# Nanobody side chains at the surface of a TrfB-related DNA-binding protein

The target was a TrfB-related DNA-binding protein from Bacillales.

Target sequence: MGAVAIDVNANERKLEVMFPMDTKEGVETFLEHYTYLKELMYFSGDYDALIMVIDFEDAFDNCGLTVAERLIIQKVFIEDMKRVDIAKELGVTKQTVQNWSNRSIEKIAKYYKEVEESE

Starting nanobody, numbered sequentially rather than by an antibody scheme: QVQLVESGGGLVQAGGSLRLSCAASGSSFRFYLMGWYRQAPGKQREVVATSFSEDNLNYADSVKGRFTISRDNDKNTVDLQMNNLKPEDTADYYCRAMVRSGRLSYDDYWGQGTQVTVSS

The predicted pose of the binder on its target:
Amino acid sequence: MGAVAIDVNANERKLEVMFPMDTKEGVETFLEHYTYLKELMYFSGDYDALIMVIDFEDAFDNCGLTVAERLIIQKVFIEDMKRVDIAKELGVTKQTVQNWSNRSIEKIAKYYKEVEESE
Amino acid sequence: QVQLVESGGGLVQAGGSLRLSCAASGSSFRFYLMGWYRQAPGKQREVVATSFSEDNLNYADSVKGRFTISRDNDKNTVDLQMNNLKPEDTADYYCRAMVRSGRLSYDDYWGQGTQVTVSS
């Protein structure tokens, strides 16, 4: 039993409903499932998941994250580290870790919202 | 691959000063997340100071006001100026670089370390 049990065989529109990326909650949920979605697309060739991951990776690259914010996303969501342990490792406060995480998610959600509004 | 070489360690009396230097290889040094860490005998390695950008410098509480981290992107170096040294600062000091290797991945590099001994 893996960490995630989301049916990603749905078409691209259904995946967008499951992960409303123009919201903080949607981005956070997507990030919690990111590794699983990449594994699914890698091992099964799921093109709907591939497109969603590529779209996210474009947003991640272009939403204006600082180097520290990029690192925090990696440590929280890919390495699944607790914020207190990240703080100890990097020599920052737990609040700083949380602030960087929140700003990262907000910047990503804002990027998706702006793209949707310009369409 | 990134290589890190520390220098500047040695024996110093309490209250004295030392300057550690870390030379890093690579053409993208300005984007490395750099840090100094230390490990005393029988203890876990701990953070001393980090440089996440030119304007994002962080220090462990035990060294604030005494140690200063600085970087030179032209020379690919990160230095640790250690003032008012105390016996509890005695440790092996290690340079660390966290280098982006992909969109959501990094490679983690450590130097060989340099010994600092502070005599009382």

All structures and binding outcomes described here were computed predictions, not measurements.

## CDR3 and the neighbouring CDR2 surface

The first trial swapped R to T at position 103 of the binder, where the CDR3 arginine had formed salt bridges with target E57 and D61 and lain against F60. The predicted effect was strongly positive, and the variant became the parent sequence. T103 kept contact with E57 and F60, while binder R100 now paired with D61. A compact residue may have fitted this spot better than a long, flexible cation.

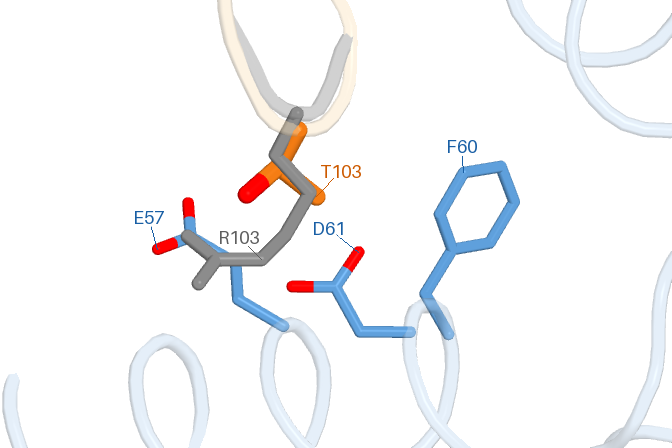
R to T at position 103, with the old side chain gray, the new one orange and target E57, F60 and D61 blue. Dashes in these pictures mark polar contacts in a single prediction; the text goes by what most predictions agree on, which may be fewer bonds.

The second trial combined N to Y at position 58 with S to G at position 105. N58 had touched target V92, and the backbone of S105 had hydrogen-bonded to target Q74. The pair was predicted to be very harmful. Although Y58 reached target T96 and W100 as well, G105 only grazed Q74, suggesting that glycine had loosened CDR3.

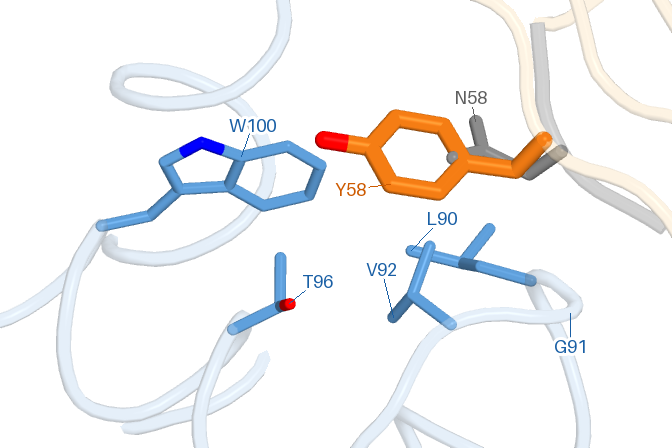
N to Y at position 58, beside target V92, T96 and W100.

Next came R to H at position 96 and R to T at position 100. These arginines had formed salt bridges with target E89 and D61, respectively, while lying near the like charges of K75 and R70. The predicted effect was strongly negative. The binder could not be placed reliably, perhaps because both ion pairs had been removed together.

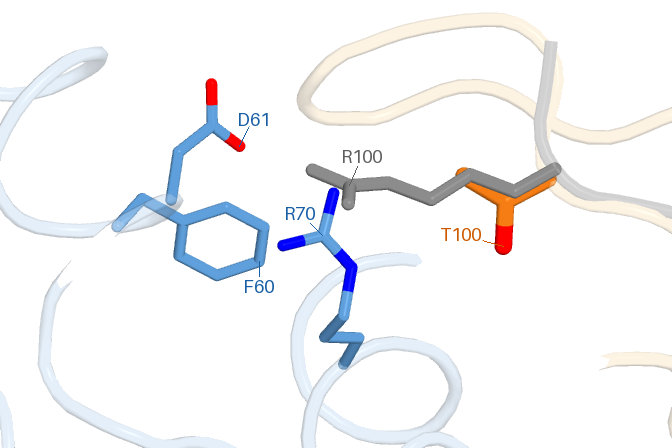
R to T at position 100, near target F60, D61 and R70.

The fourth trial paired F to K at position 52 with Y to T at position 106. F52 had rested against target A68, L90 and W100, and Y106 against L71 and Q74. These swaps were predicted to be very harmful, leaving the binding arrangement uncertain. Exchanging aromatic rings for polar side chains probably deprived hydrophobic patches of their cover.

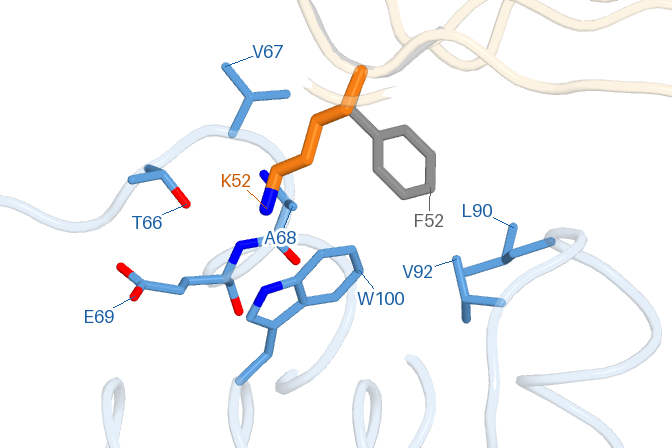
F to K at position 52, overlaid on the earlier pose near target A68, L90 and W100.

A lone swap, L to H at position 104, altered the residue nestled among target Y34, F60, I73, Q74 and I78. Its predicted effect was strongly negative, and no dependable placement emerged. This largely nonpolar pocket seemed poorly suited to a polar imidazole ring.

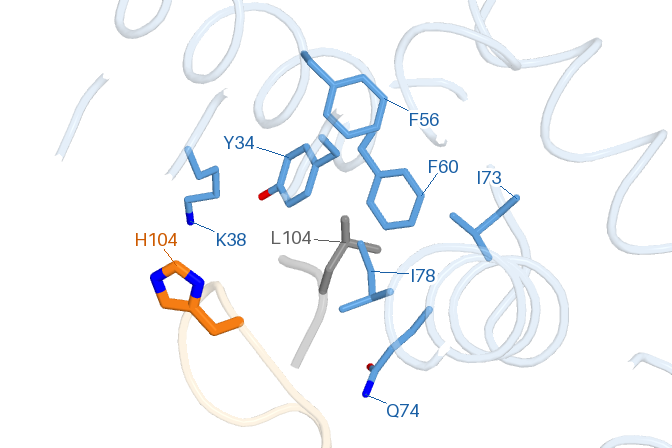
L to H at position 104, overlaid on the earlier pose among target Y34, F60, I73, Q74 and I78.

## The helical face around target L71 and Q74

The sixth trial introduced N to L at position 56, which touched target W100, and Y to W at position 106, which met target L71 and bonded through its backbone to Q74. The combination was predicted to be harmful. L56 still touched W100, and W106 extended to target V67 and R70 but lost the hydrogen bond. The larger ring may have displaced the loop.

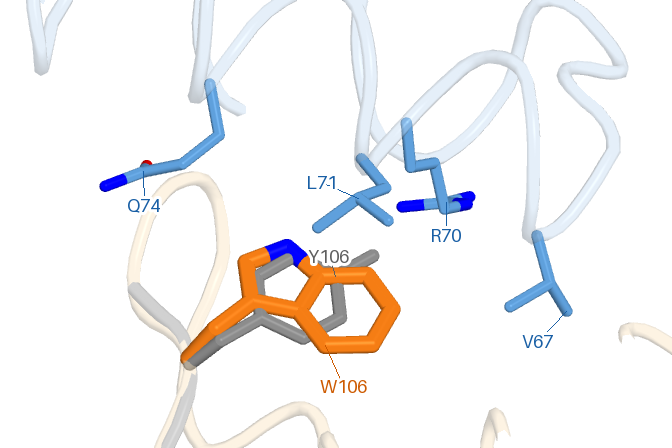
Y to W at position 106, against target V67, R70, L71 and Q74.

L to F at position 104 was then tried with Y to M at position 106, changing the pocket residue and the tyrosine beside target L71 and Q74. The predicted effect was negative. F104 gained target F56 but lost I73 and Q74, and M106 lacked the backbone bond to Q74. Hydrophobicity alone apparently could not replace the original fit.

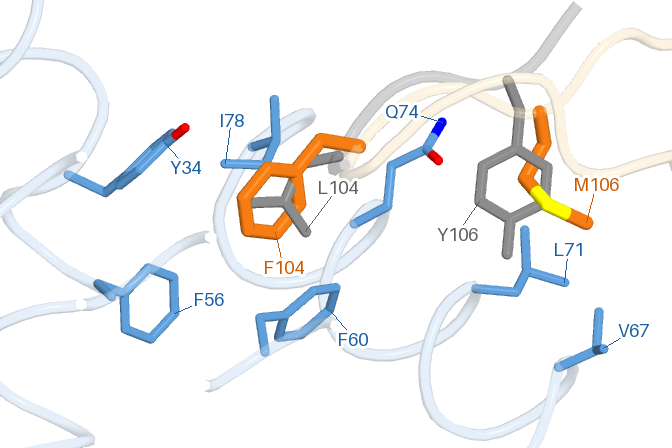
L to F at position 104 and Y to M at position 106, with target Y34, F56, F60, L71, Q74 and I78.

The eighth trial joined R to S at position 100, the partner of target D61, with Y to L at position 106, the neighbour of target L71 and Q74. This was predicted to be very harmful. S100 merely brushed target R70, and L106 made no hydrogen bond to Q74. A new bond from binder T103 to D61 seemed insufficient compensation.

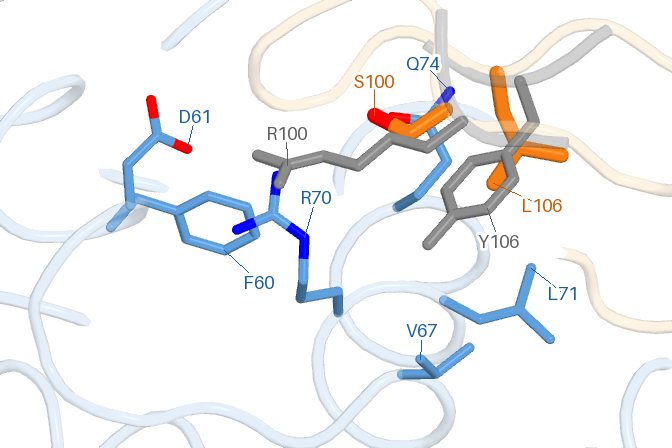
R to S at position 100 and Y to L at position 106, near target D61, R70, L71 and Q74.

## CDR2 and the target loop after L90

N to S at position 56 and N to P at position 58 replaced the asparagines touching target W100 and V92, respectively. The predicted effect was strongly negative. S56 had no consistent partner, P58 scarcely reached V92, and binder T50 lost its packing against target L90. Proline may have reshaped CDR2, since binder L57 now met W100.

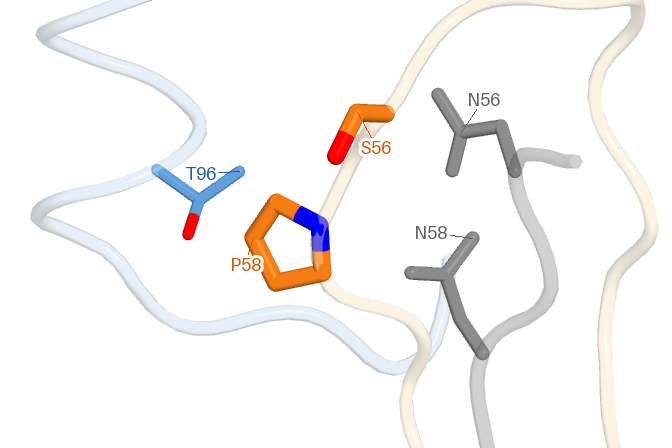
N to S at position 56 and N to P at position 58, near target T96, with the old binder overlaid on the new pose.

The tenth trial made T to I at position 50 and Y to H at position 59. T50 had hydrogen-bonded to the backbone of target L90, whereas Y59 had only skimmed target G91. Together the swaps were predicted to be very harmful. I50 still touched L90 but had no hydroxyl for that bond, a plausible cause, and H59 made no lasting contact.

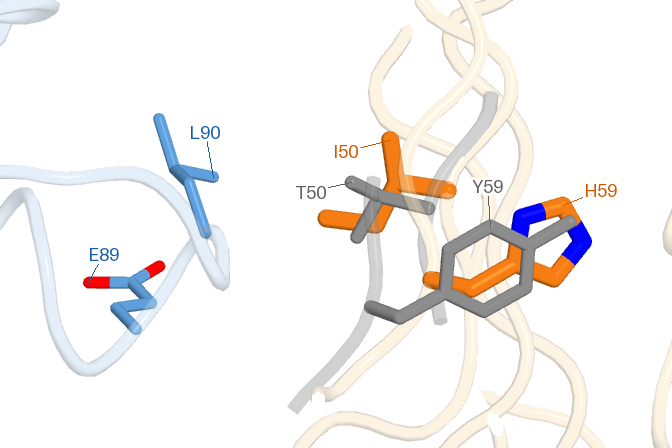
T to I at position 50 and Y to H at position 59, with target E89 and L90.

## CDR1, CDR3 and the surface around target R70

The eleventh trial combined S to T at position 28, which had no regular target contact, with R to E at position 100, which paired with target D61 but lay close to R70. The predicted effect was positive, and both swaps entered the parent sequence. E100 formed a salt bridge with R70, and binder Y32 settled against target V67 and R70. T28 remained uninvolved, so turning repulsion into attraction was the likelier explanation. The earlier T and S at position 100 had offered no charge pairing.

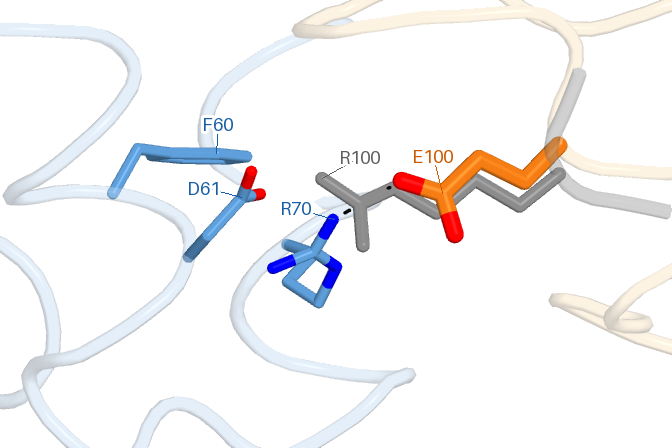
R to E at position 100, near target F60, D61 and R70.

F to L at position 29, which lacked a stable target partner, accompanied Y to F at position 106. In this parent, Y106 hydrogen-bonded to target K75 and E79. The swaps were predicted to be harmful. L29 stayed out of contact, while F106 shifted toward target V67 and R70 and bonded through its backbone to Q74. The missing hydroxyl probably cost the bonds to K75 and E79.

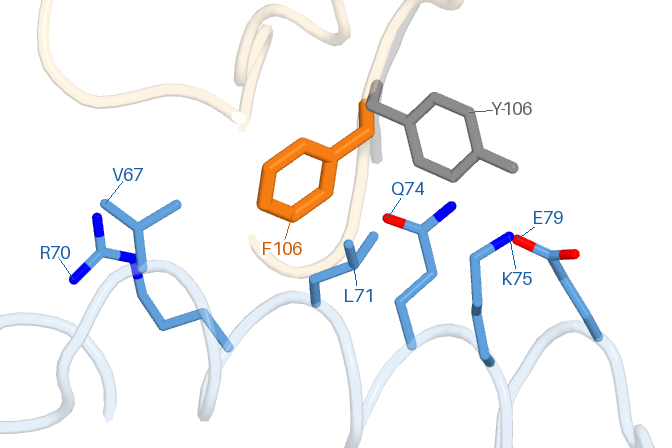
Y to F at position 106, with target V67, R70, L71, Q74, K75 and E79.

The thirteenth trial paired F to W at position 52 with R to Y at position 96. F52 had contacted target A68, L71, L90 and W100, and R96 had bridged to target E89. The predicted effect was strongly negative, with no trustworthy arrangement of the complex. Crowding by tryptophan or loss of the salt bridge could have been responsible.

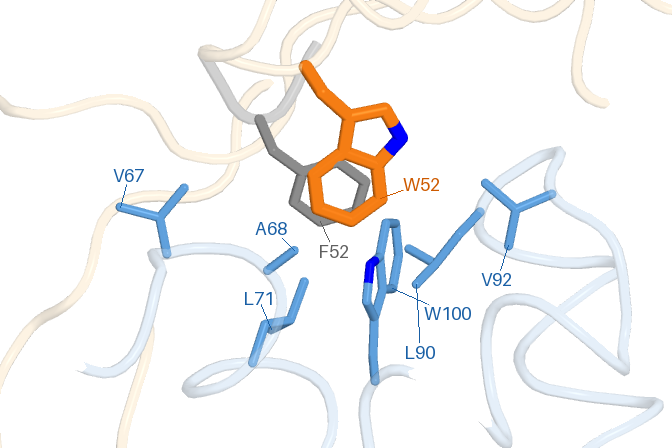
F to W at position 52, near target A68, L71, L90 and W100.

Y to W at position 32 was tested alone, replacing a CDR1 ring that lay against target V67, R70 and L71. It was predicted to be harmless but no improvement, and the parent stood. W32 made no persistent contact, but binder L33 met L71 and Y106 bonded to its backbone. These gains may have offset the losses, which included the bond from binder S105 to target Q74.

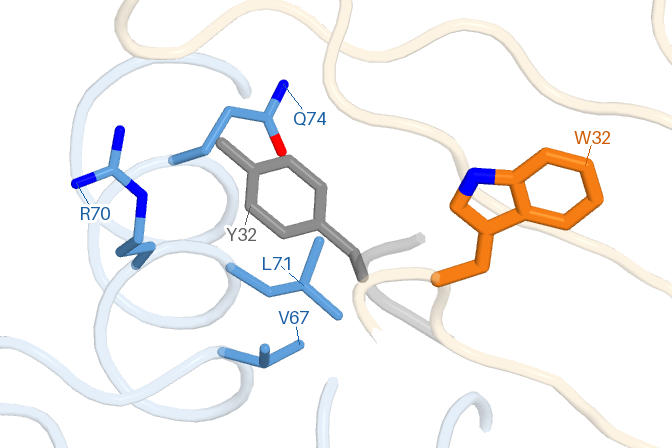
Y to W at position 32, near target V67, R70, L71 and Q74.

The next trial coupled Y to E at position 32 with Y to F at position 106, replacing the tyrosines that touched target V67, R70 and L71 and bonded to K75 and E79, respectively. The predicted effect was negative. E32 touched only V67, forming no salt bridge with R70. F106 again lost the bonds to K75 and E79, further suggesting a role for the hydroxyl.

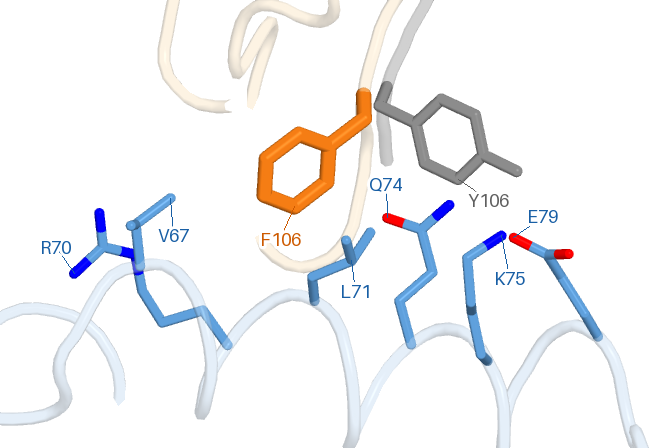
Y to F at position 106, shown against target R70, L71, Q74, K75 and E79.

The sixteenth trial revisited Y to W at position 32, beside target V67, R70 and L71, and added L to V at position 33, which only lightly touched target L71 and L90. The pair was predicted to be helpful and was carried into the parent sequence. W32 again stayed clear, V33 rested against L71, and binder M98 gained contact with L90. Because W32 alone had been neutral, the gain pointed to valine in this setting, perhaps because its shorter side chain allowed closer packing.

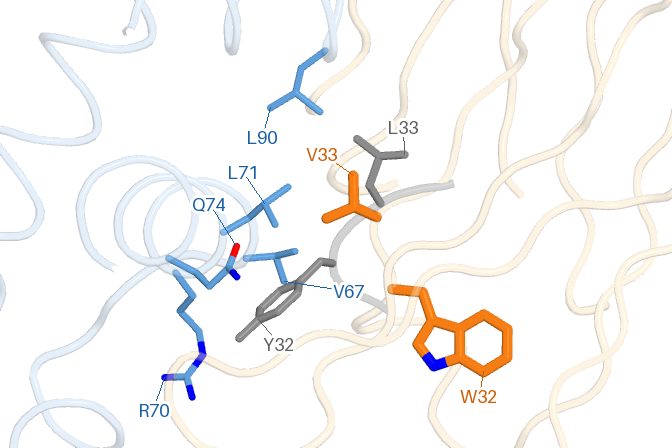
Y to W at position 32 and L to V at position 33, near target V67, R70, L71 and L90.

M to L at position 34, which had no consistent target contact, was tried with T to R at position 103, which touched target E57 and F60. The predicted effect was negative. L34 remained apart from the target, and R103 restored the salt bridges with E57 and D61. Those contacts did not explain the decline, but it agreed with the first trial's preference for threonine.

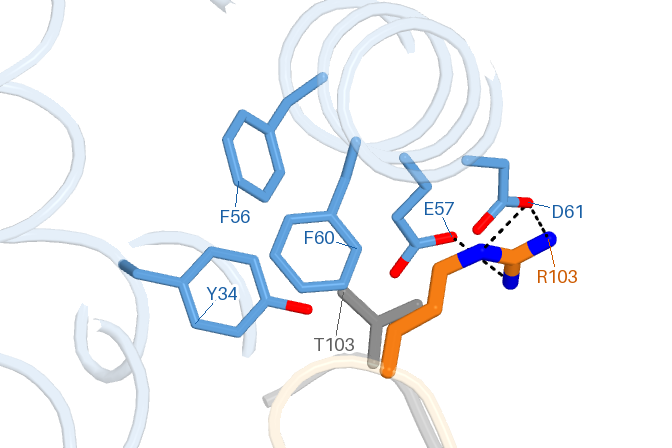
T to R at position 103, with target E57, F60 and D61.

## The interface as a whole

The best design came from the sixteenth trial and carried T28, W32, V33, E100 and T103. Its interface was confidently modelled, and its predicted binding was much better than that of the starting nanobody.

Final sequence: QVQLVESGGGLVQAGGSLRLSCAASGSTFRFWVMGWYRQAPGKQREVVATSFSEDNLNYADSVKGRFTISRDNDKNTVDLQMNNLKPEDTADYYCRAMVESGTLSYDDYWGQGTQVTVSS

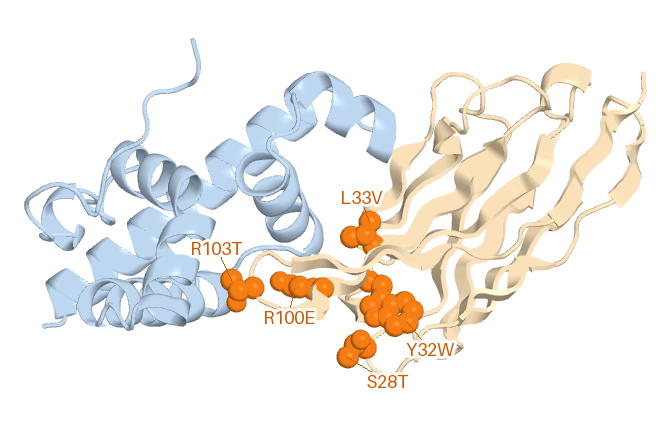
The final complex, with the target pale blue, the binder pale orange and side chains differing from the start as orange spheres.

The predictions favored a binder that covered the target's nonpolar patches with closely fitting side chains: L104 in the pocket lined by target Y34, F56, F60, I73 and I78, F52 against target A68, L90 and W100, and V33 and M98 against target L71. Around these, they favored compact T103 beside target E57 and F60, acidic E100 facing target R70, and basic R96 facing target E89. The preferred design also retained the hydroxyl of T50 at the backbone of target L90, N56 and N58 against target W100 and V92, and Y106 along target L71 and Q74.

The clearest things to avoid were histidine at binder position 104 and arginine at 103, despite its salt bridges. Variants that replaced F52, R96, T50 or Y106, or put proline at 58 or glycine at 105, were also disfavored, although each included another swap. Overall, the predictions rewarded fit and well-placed charge more than extra bulk or additional contacts.